# Fitting a nanobody to Dscam2

Our target is Down syndrome cell adhesion molecule-like protein Dscam2, from the spider group Entelegynae. The sequence here may represent a single domain.

Target sequence: MLLRGPKFTLEPPPKVQFSNSSGTAIPCAADGRPTPVITWMKNEGQVIQDILGLRHVRHDGSLVFSPFSPDEYRADIHAATYRCIATNSVGAIASRDINVRASK

The site is a patch of beta strands and their adjoining loops, and our binder is a nanobody of 119 residues.

Starting sequence: EVQLVESGGGLVKPGGSLRLSCAASGFTFSWSYFAWFRQAPGKEREFVSKIFFANIIFYADSVKGRFTISRDNAKNSLYLQMNSLRAEDTAVYYCARGDIFRDDFLDIWGQGTLVTVSS

Computed backbone of the complex, before any changes:
């Protein structure tokens, strides 16, 4: 058995809330052969980009929201729906919608 | 409605280059992944390249280093840059689309564009 498409081993929950003072990290993991790459997308199909001081994807595949001051709140980051995507040479799968809400 | 249209095929000498385009309409381009396949006369359709999200790309060994796949989500377009072409690259080239929410099957195919590599 050489190749196998991705399957989530840790699929994020449908809702994630966090405070501006704490931030959060949302883990996502998948298994497959070859080992899948984890990427993140917003609800309309945009591949997310790292935003210095607010949001980034960690090397382990987690989506990280940094702590932020209330004047740094952005609804398009902190009140948005995300999906985790796992991809290898065989195929790709998407997680459930993850509704992310930060308190400001 | 849902449509993929290839263009850019033609006659080229060995060692030459061509750029194929695939224009997409009637579906959400950003939630789709895409592939190029080719079919030479009398042969089965064969995989050339595929592109997923975040520019995660795979190539057939026979084209690695010579062909480059890309996508432009703003223009709803998929491209295949073919360099160092050889006679064995002669084929009808097809673009195809899979929707991540519909089981990873390539469910929409273009009509094909002919590439002929000949002296």
């Amino acid at each position: 058995m050489l190749l196998r498409g991705p399957k989530f081993t840790l699929e994020p929950p449908p809702k994630v809330q966090f405070s501006n003072s704490s931030g959060t990290a949302i883990p996502c993991a998948a298994d497959g052969r070859p080992t899948p790459v984890i990427t993140w997308m917003k609800n309309e199909g945009q591949v997310i980009q790292d935003i210095l001081g607010l949001r980034h994807v960690r090397h382990d595949g987690s989506l990280v929201f940094s702590p932020f001051s209330p004047d740094e709140y952005r609804a398009d980051i902190h009140a948005a729906t995300y999906r985790c995507i796992a991809t290898n040479s065989v195929g790709a799968i998407a997680s459930r919608d993850i509704n992310v809400r930060a308190s400001k | 409605e849902v449509q993929l249209v290839e263009s850019g095929g033609g006659l080229v000498k060995p060692g030459g280059s061509l750029r194929l385009s695939c224009a997409a309409s009637g579906f959400t381009f950003s939630w789709s992944y895409f592939a190029w396949f080719r079919q030479a006369p009398g042969k089965e359709r064969e995989f050339v390249s595929k592109i997923f999200f975040a520019n995660i790309i795979f190539y057939a060994d026979s084209v690695k280093g010579r062909f480059t796949i890309s996508r432009d989500n703003a223009k709803n377009s998929l491209y295949l840059q073919m360099n160092s072409l050889r006679a064995e690259d002669t084929a009808v080239y097809y673009c195809a689309r899979g929707d991540i929410f519909r089981d990873d099957f390539l469910d929409i195919w273009g009509q094909g564009t002919l590439v002929t590599v000949s002296s």

Numbering runs sequentially along each chain, with no antibody scheme. The target's strands present V37, T39, M41, R83, I85, T87, N88 and G91 through A94, while its loops supply N43 through G45, V47, S89 and V90. The nanobody meets them with all three binding loops, CDR1, CDR2 and CDR3.

Every structure and outcome here is a computed prediction, untested by experiment. Each round edits the best design so far, the parent sequence, and is compared with it.

## The CDR2 phenylalanine pair

Round 1 makes F52M and F53R in CDR2. Computed against the parent sequence, the pair is negative for binding. In the parent, F52 lies against the target's T87, G91 and A92, and F53 against its M41. The variant has no reliable pose, so we can only infer that a flexible methionine and a charged arginine cover this largely nonpolar patch less well than two rings.

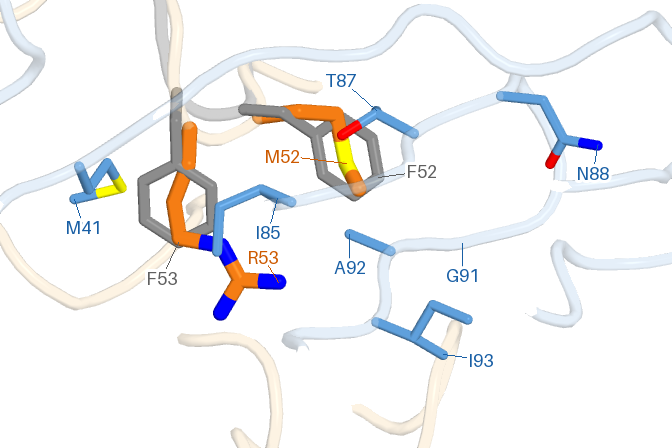
F52M and F53R laid onto the parent's pose near target M41, T87, G91 and A92, with old side chains gray, new ones orange and target residues blue. Dashes in these pictures mark polar contacts in a single prediction; the text follows the consensus of the predictions, so the two can differ.

Round 2 tries F52I and F53P, which leave the nanobody a weaker predicted binder. Its placement is again uncertain. Isoleucine and proline are nonpolar, so greasiness alone seems insufficient here, although proline might also distort the loop. We keep both phenylalanines.

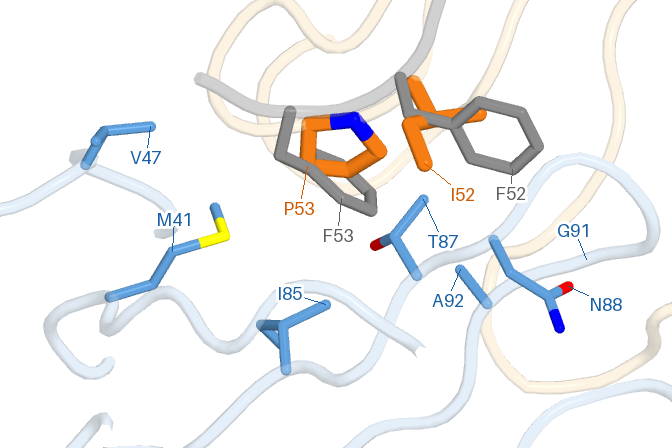
F52I and F53P laid onto the parent's pose, near target M41, T87, G91 and A92.

## CDR3 and the span of CDR2

Round 3 sets G98A, near the start of CDR3, against the parent sequence, and the prediction is far better. Neither glycine nor alanine makes steady contact with the target, so contacts don't explain it. Alanine restricts the backbone more than glycine does, and may help hold the loop in a useful shape. We carry A98 forward.

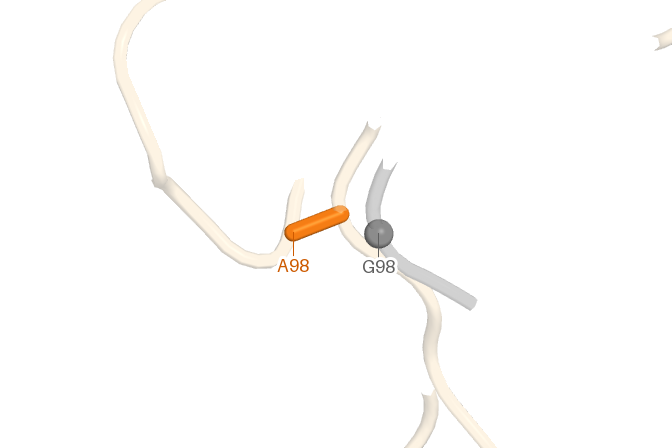
G98A, with no target residue close enough to be drawn.

Round 4 brings K50N with A54S, and the computed verdict is a greatly impaired binder. In the parent, K50 hydrogen-bonds to the backbone of target S89, and A54 nestles against target T39 and V47. The variant cannot be placed with confidence. Asparagine may be too short for that bond, and serine may be too polar beside the valine, but this round cannot separate the two.

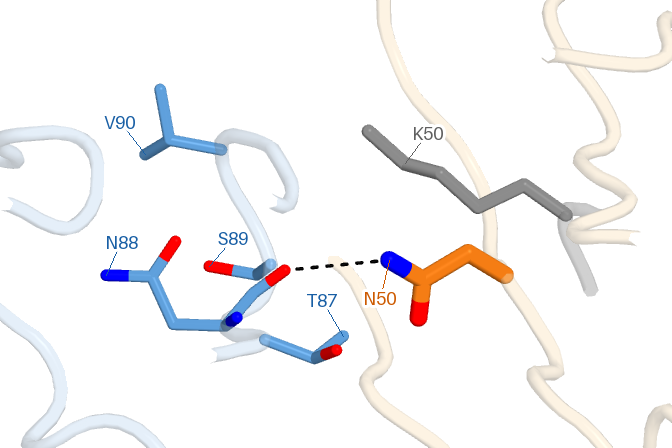
K50N beside target T87, N88, S89 and V90.

Round 5 returns to F52I and F53P, now with A98 present. Computed against this parent sequence, they are strongly negative for binding, and no dependable pose emerges. Whatever A98 contributes, it apparently cannot make up for replacing the rings over the target's M41, T87, G91 and A92.

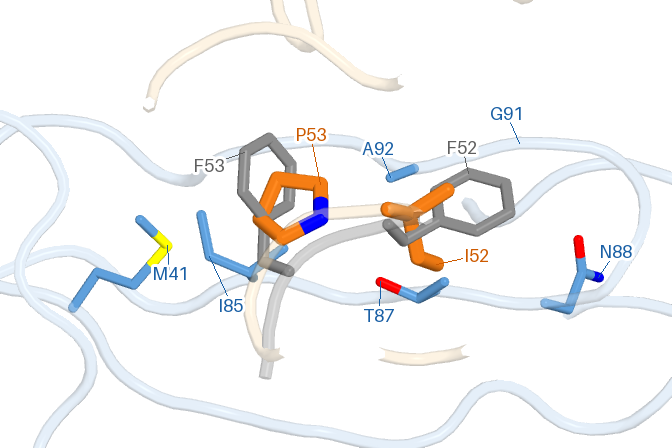
F52I and F53P overlaid on the parent's pose, near target M41, I85, T87 and A92.

In round 6, D103G in CDR3 leaves the nanobody an about equally good binder in the prediction. Neither residue holds a contact with the target. Elsewhere, binder F53 gains packing against target A92, and binder D104 against target G91, so extra contacts need not mean a better design. The parent sequence keeps D103.

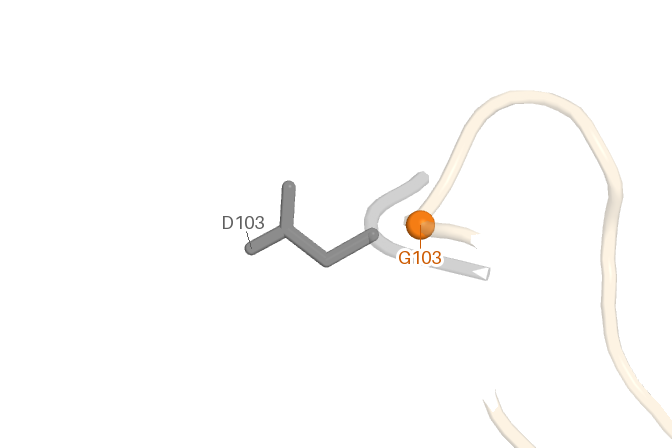
D103G, with no target residue near enough to appear.

Round 7 compares A54F with the parent sequence, and it is predicted to be far worse. Alanine fits a lone methyl group against the target's T39 and V47. We have no trustworthy pose for the variant, but a plausible reading is that a phenyl ring needs more room than this spot offers.

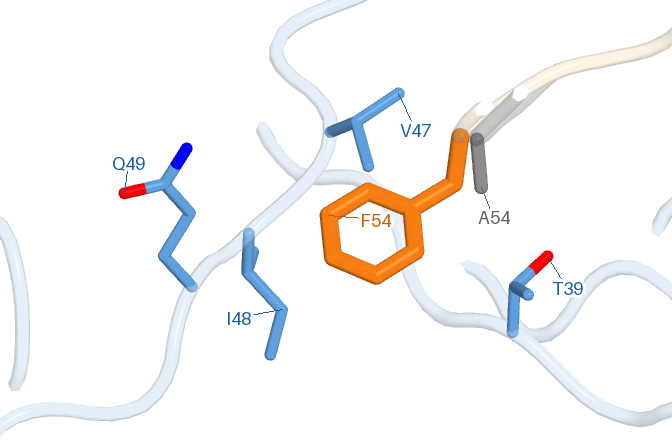
A54F beside target T39, V47, I48 and Q49.

## Aromatic contacts in CDR1 and CDR2

Round 8 combines W31M in CDR1 with I56L in CDR2. The modelled verdict is a severely impaired binder, with no settled position on the target. The parent's W31 spreads across target M41, N43, E44, G45 and R83, while I56 rests on target V37 and T87. Methionine lacks tryptophan's broad face, and leucine branches at a different point from isoleucine. Either change could loosen the fit.

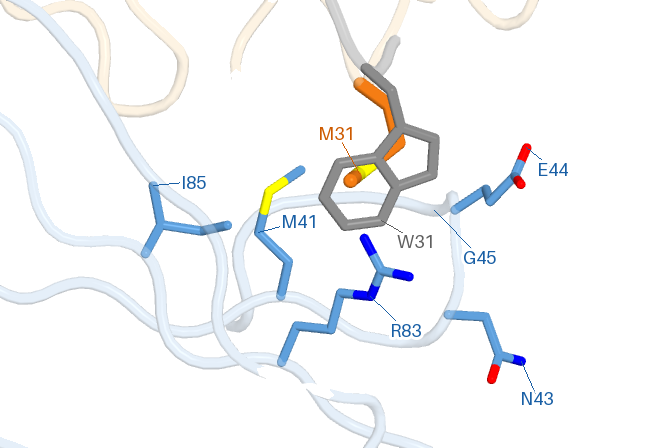
W31M among target M41, N43, E44, G45, R83 and I85.

Round 9 pairs F58S in CDR2 with D104W in CDR3. Against the parent sequence, the computed effect on binding is strongly negative. F58 ordinarily leans on target N88 and S89, while D104 only grazes target V90, G91 and A92. The new contacts are uncertain. Removing a ring at one position may cost packing, and adding one at the other may cause crowding.

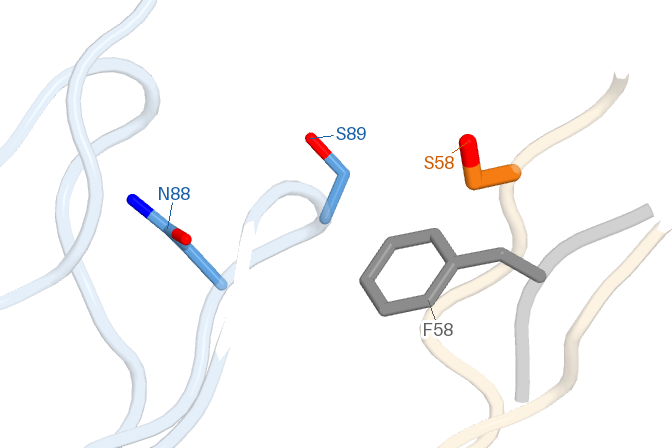
F58S beside target N88 and S89.

In round 10, F53L alone leaves the nanobody a much weaker predicted binder. The parent's ring touches target M41, and the leucine variant finds no convincing pose. Aromatic rings often sit favorably against methionine's sulfur, so this single edit suggests that the position needs the ring's shape or chemistry as well as its nonpolar character.

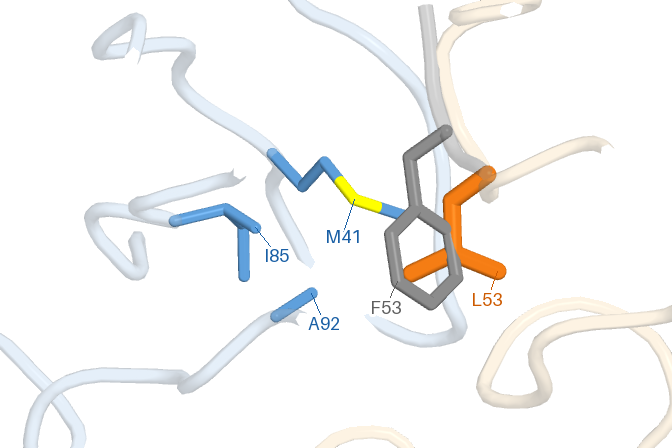
F53L laid onto the parent's pose, near target M41, I85 and A92.

Round 11 sets Y33W in CDR1 and F58Y in CDR2 against the parent sequence, and the prediction is better. Y58 retains the packing on target N88 and S89 and adds a hydrogen bond to the S89 backbone, as tyrosine's hydroxyl can allow. W33 only brushes target A92, where Y33 packs against it. Meanwhile, binder F53 gains contact with that alanine, and binder D104 hydrogen-bonds to its backbone. The new bonds may explain the gain, though neither edit can take sole credit. Both are carried forward.

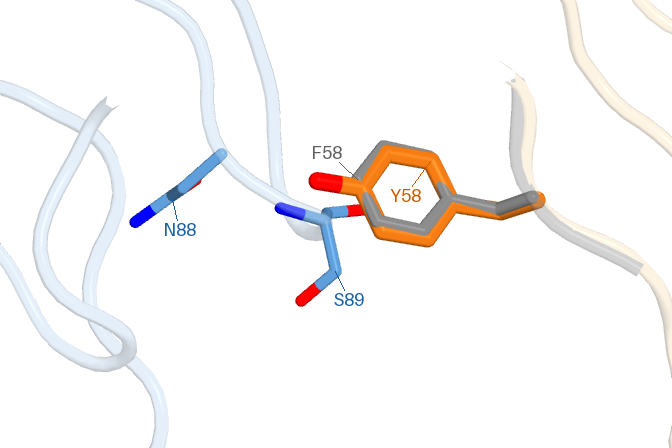
F58Y beside target N88 and S89.

Round 12 gives us the Y58T variant, and the computed verdict is a greatly impaired binder. Its pose is unresolved. Threonine retains a hydroxyl, but on a short side chain that probably can neither cover target N88 and S89 nor reach the S89 backbone as tyrosine does.

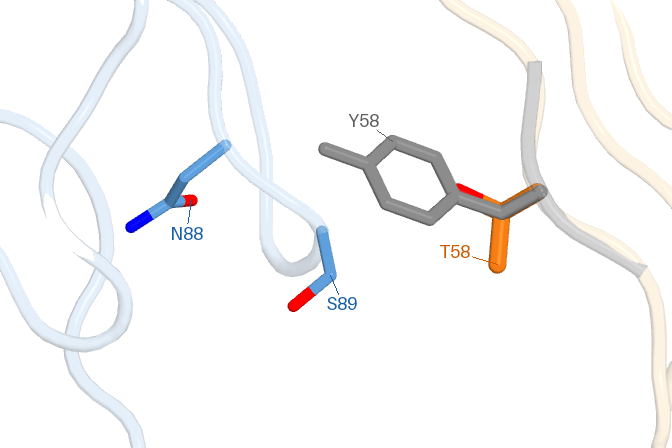
Y58T laid onto the parent's pose, beside target N88 and S89.

## The isoleucines over the strands

Round 13 makes I56L and A98G. Computed against the parent sequence, they are strongly negative for binding, and the variant lacks a reliable placement. One edit reshapes the side chain on target V37 and T87. The other undoes the alanine favored in round 3, which could be enough to explain the loss, so leucine's own effect remains unknown.

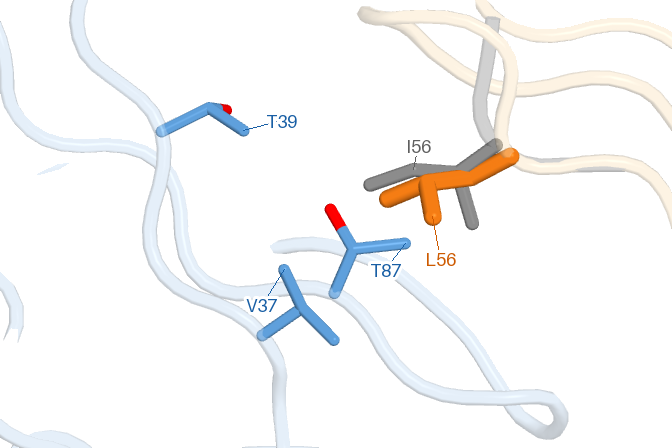
I56L beside target V37, T39 and T87.

In round 14, S30A in CDR1 and I100L in CDR3 leave the nanobody a far weaker binder in the model. A30 still touches target G45, as serine does. But where I100 contacts target I85, A92, I93 and A94, leucine keeps only A92 and I93. Binder W31 also loses its hydrogen bond to the backbone of target N43. Isoleucine's branching may suit these strands better, though a disturbance in CDR1 could contribute too.

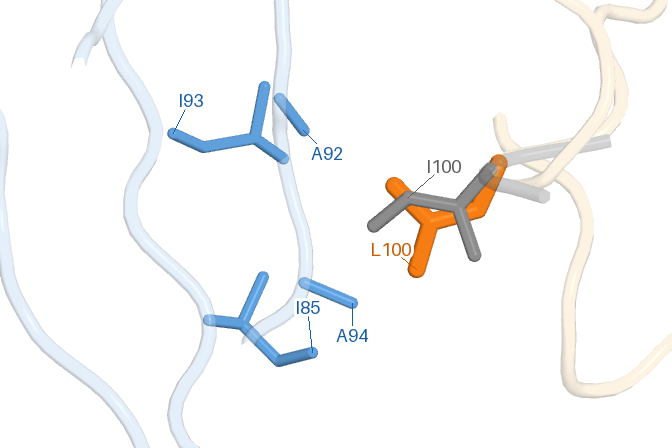
I100L beside target I85, A92, I93 and A94.

## Around the target's S89 loop

Round 15 compares K50N alone with the parent sequence, and the prediction is far worse. No clear pose remains. Lysine's long side chain reaches the backbone of target S89, and asparagine probably falls short. This edit could therefore account for round 4 without any harm from A54S.

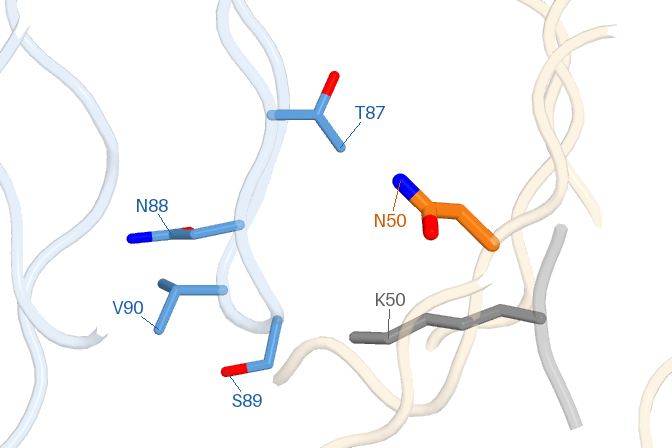
K50N near target T87, N88, S89 and V90.

Round 16 brings Y58K, and the modelled verdict is a severely impaired binder. We cannot say where the variant sits. Lysine is long and can donate hydrogen bonds, but has no flat face to lay on target N88 and S89. Together with the threonine result, this points to the ring as important.

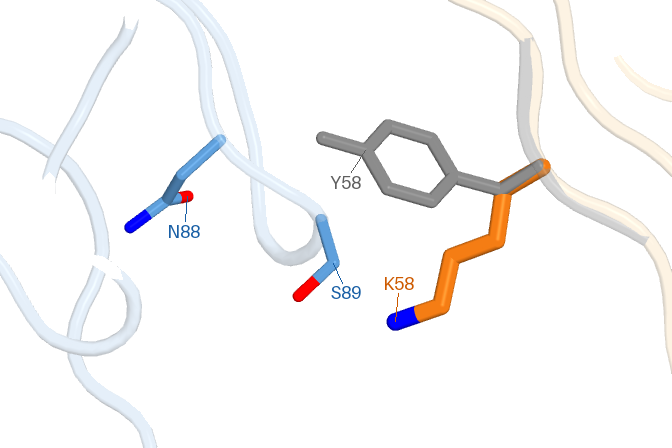
Y58K overlaid on the parent's pose, beside target N88 and S89.

## The CDR3 surface and the interface rings

Round 17 makes R102K and F105E in CDR3. Computed against the parent sequence, the pair is positive for binding. Neither position touches the target steadily, before or after, so the contacts offer no explanation. One edit preserves a positive charge and the other replaces a nonpolar ring with an acid, perhaps altering the loop's shape or charge balance. We carry both forward.

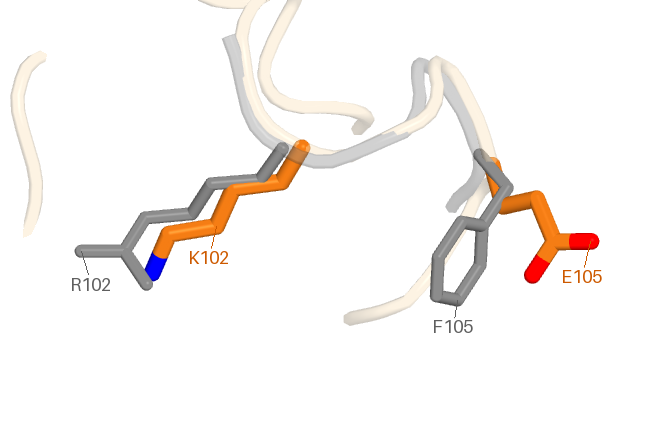
R102K and F105E, with no target residue close enough to be drawn.

In round 18, F52S and Y58Q leave the nanobody a much weaker predicted binder, with no credible pose. The parent's F52 covers target T87, G91 and A92, while Y58 provides packing and a backbone hydrogen bond at target S89. Smaller polar side chains probably cannot replace that coverage, though we cannot divide the loss between them.

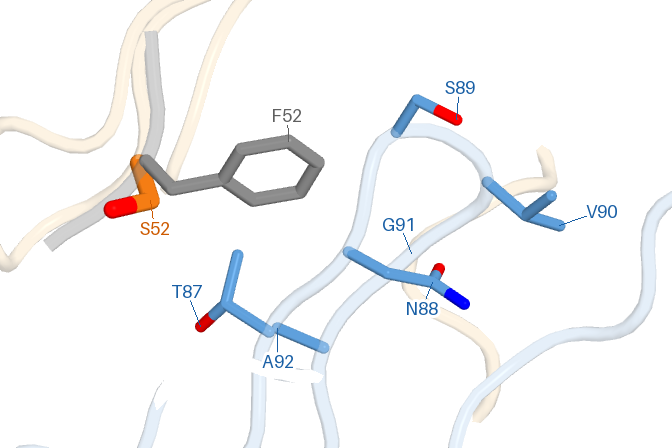
F52S laid onto the parent's pose, beside target T87 through A92.

Round 19 sets W31L and F101R against the parent sequence, and the prediction is worse. W31 lies across target M41, N43, G45 and R83, whereas leucine only skims M41, E44, G45 and R83. F101 rests against target R83, whereas R101 makes no lasting contact, possibly because the two positive charges repel. Binder F53 also loses its contact with target A92. Either edit could be responsible, and neither is kept.

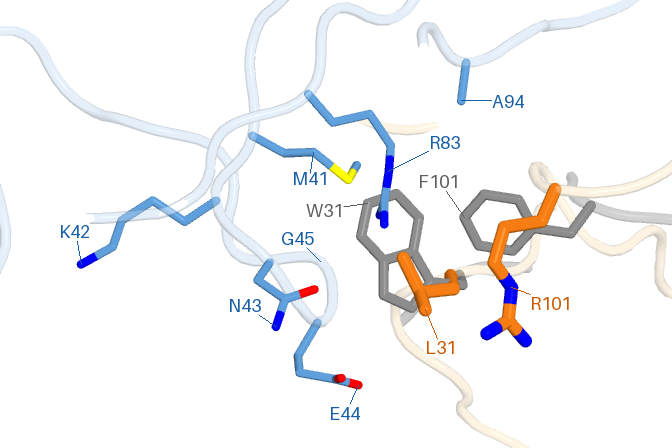
W31L and F101R near target M41, N43, E44, G45 and R83.

## The whole interface

The best design is the one from round 17. It carries Y33W, F58Y, G98A, R102K and F105E, has a confidently modelled interface, and is predicted to bind far better than the start.

Final sequence: EVQLVESGGGLVKPGGSLRLSCAASGFTFSWSWFAWFRQAPGKEREFVSKIFFANIIYYADSVKGRFTISRDNAKNSLYLQMNSLRAEDTAVYYCARADIFKDDELDIWGQGTLVTVSS

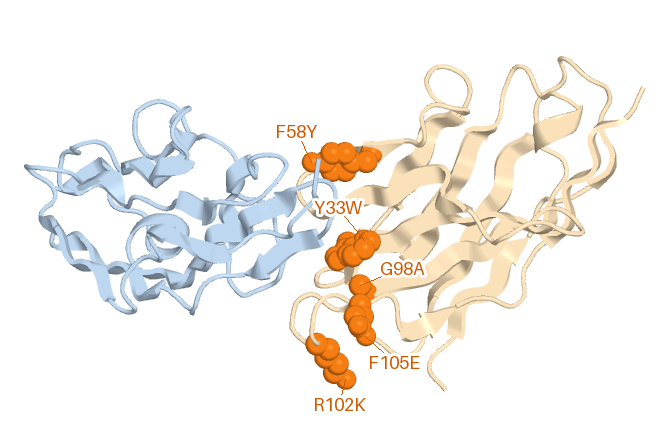
The whole final complex, with the target pale blue, the binder pale orange and side chains that differ from the start as orange spheres.

So what does this target want? The predictions favor broad rings over its strands and adjoining loops: binder W31 across target M41, N43, G45 and R83, binder F52 on target T87, G91 and A92, binder F53 on target M41 and A92, and binder F101 on target R83. They also favor keeping binder I56 on target V37 and T87, and binder I100 on target I85 and A92 through A94. Among these positions, only F53 has the support of a single edit.

At the backbone of target S89, the preferred partners are a long lysine at binder position 50 and a tyrosine at 58, while binder D104 bonds to the backbone of target A92. Binder position 54 appears to need a small side chain. Away from direct contact, the predictions favor alanine over glycine at 98, and K102 with E105 as a pair. They argue against adding bulk at 54, shortening the side chain at 50, or trading the interface rings for aliphatic, polar or charged residues.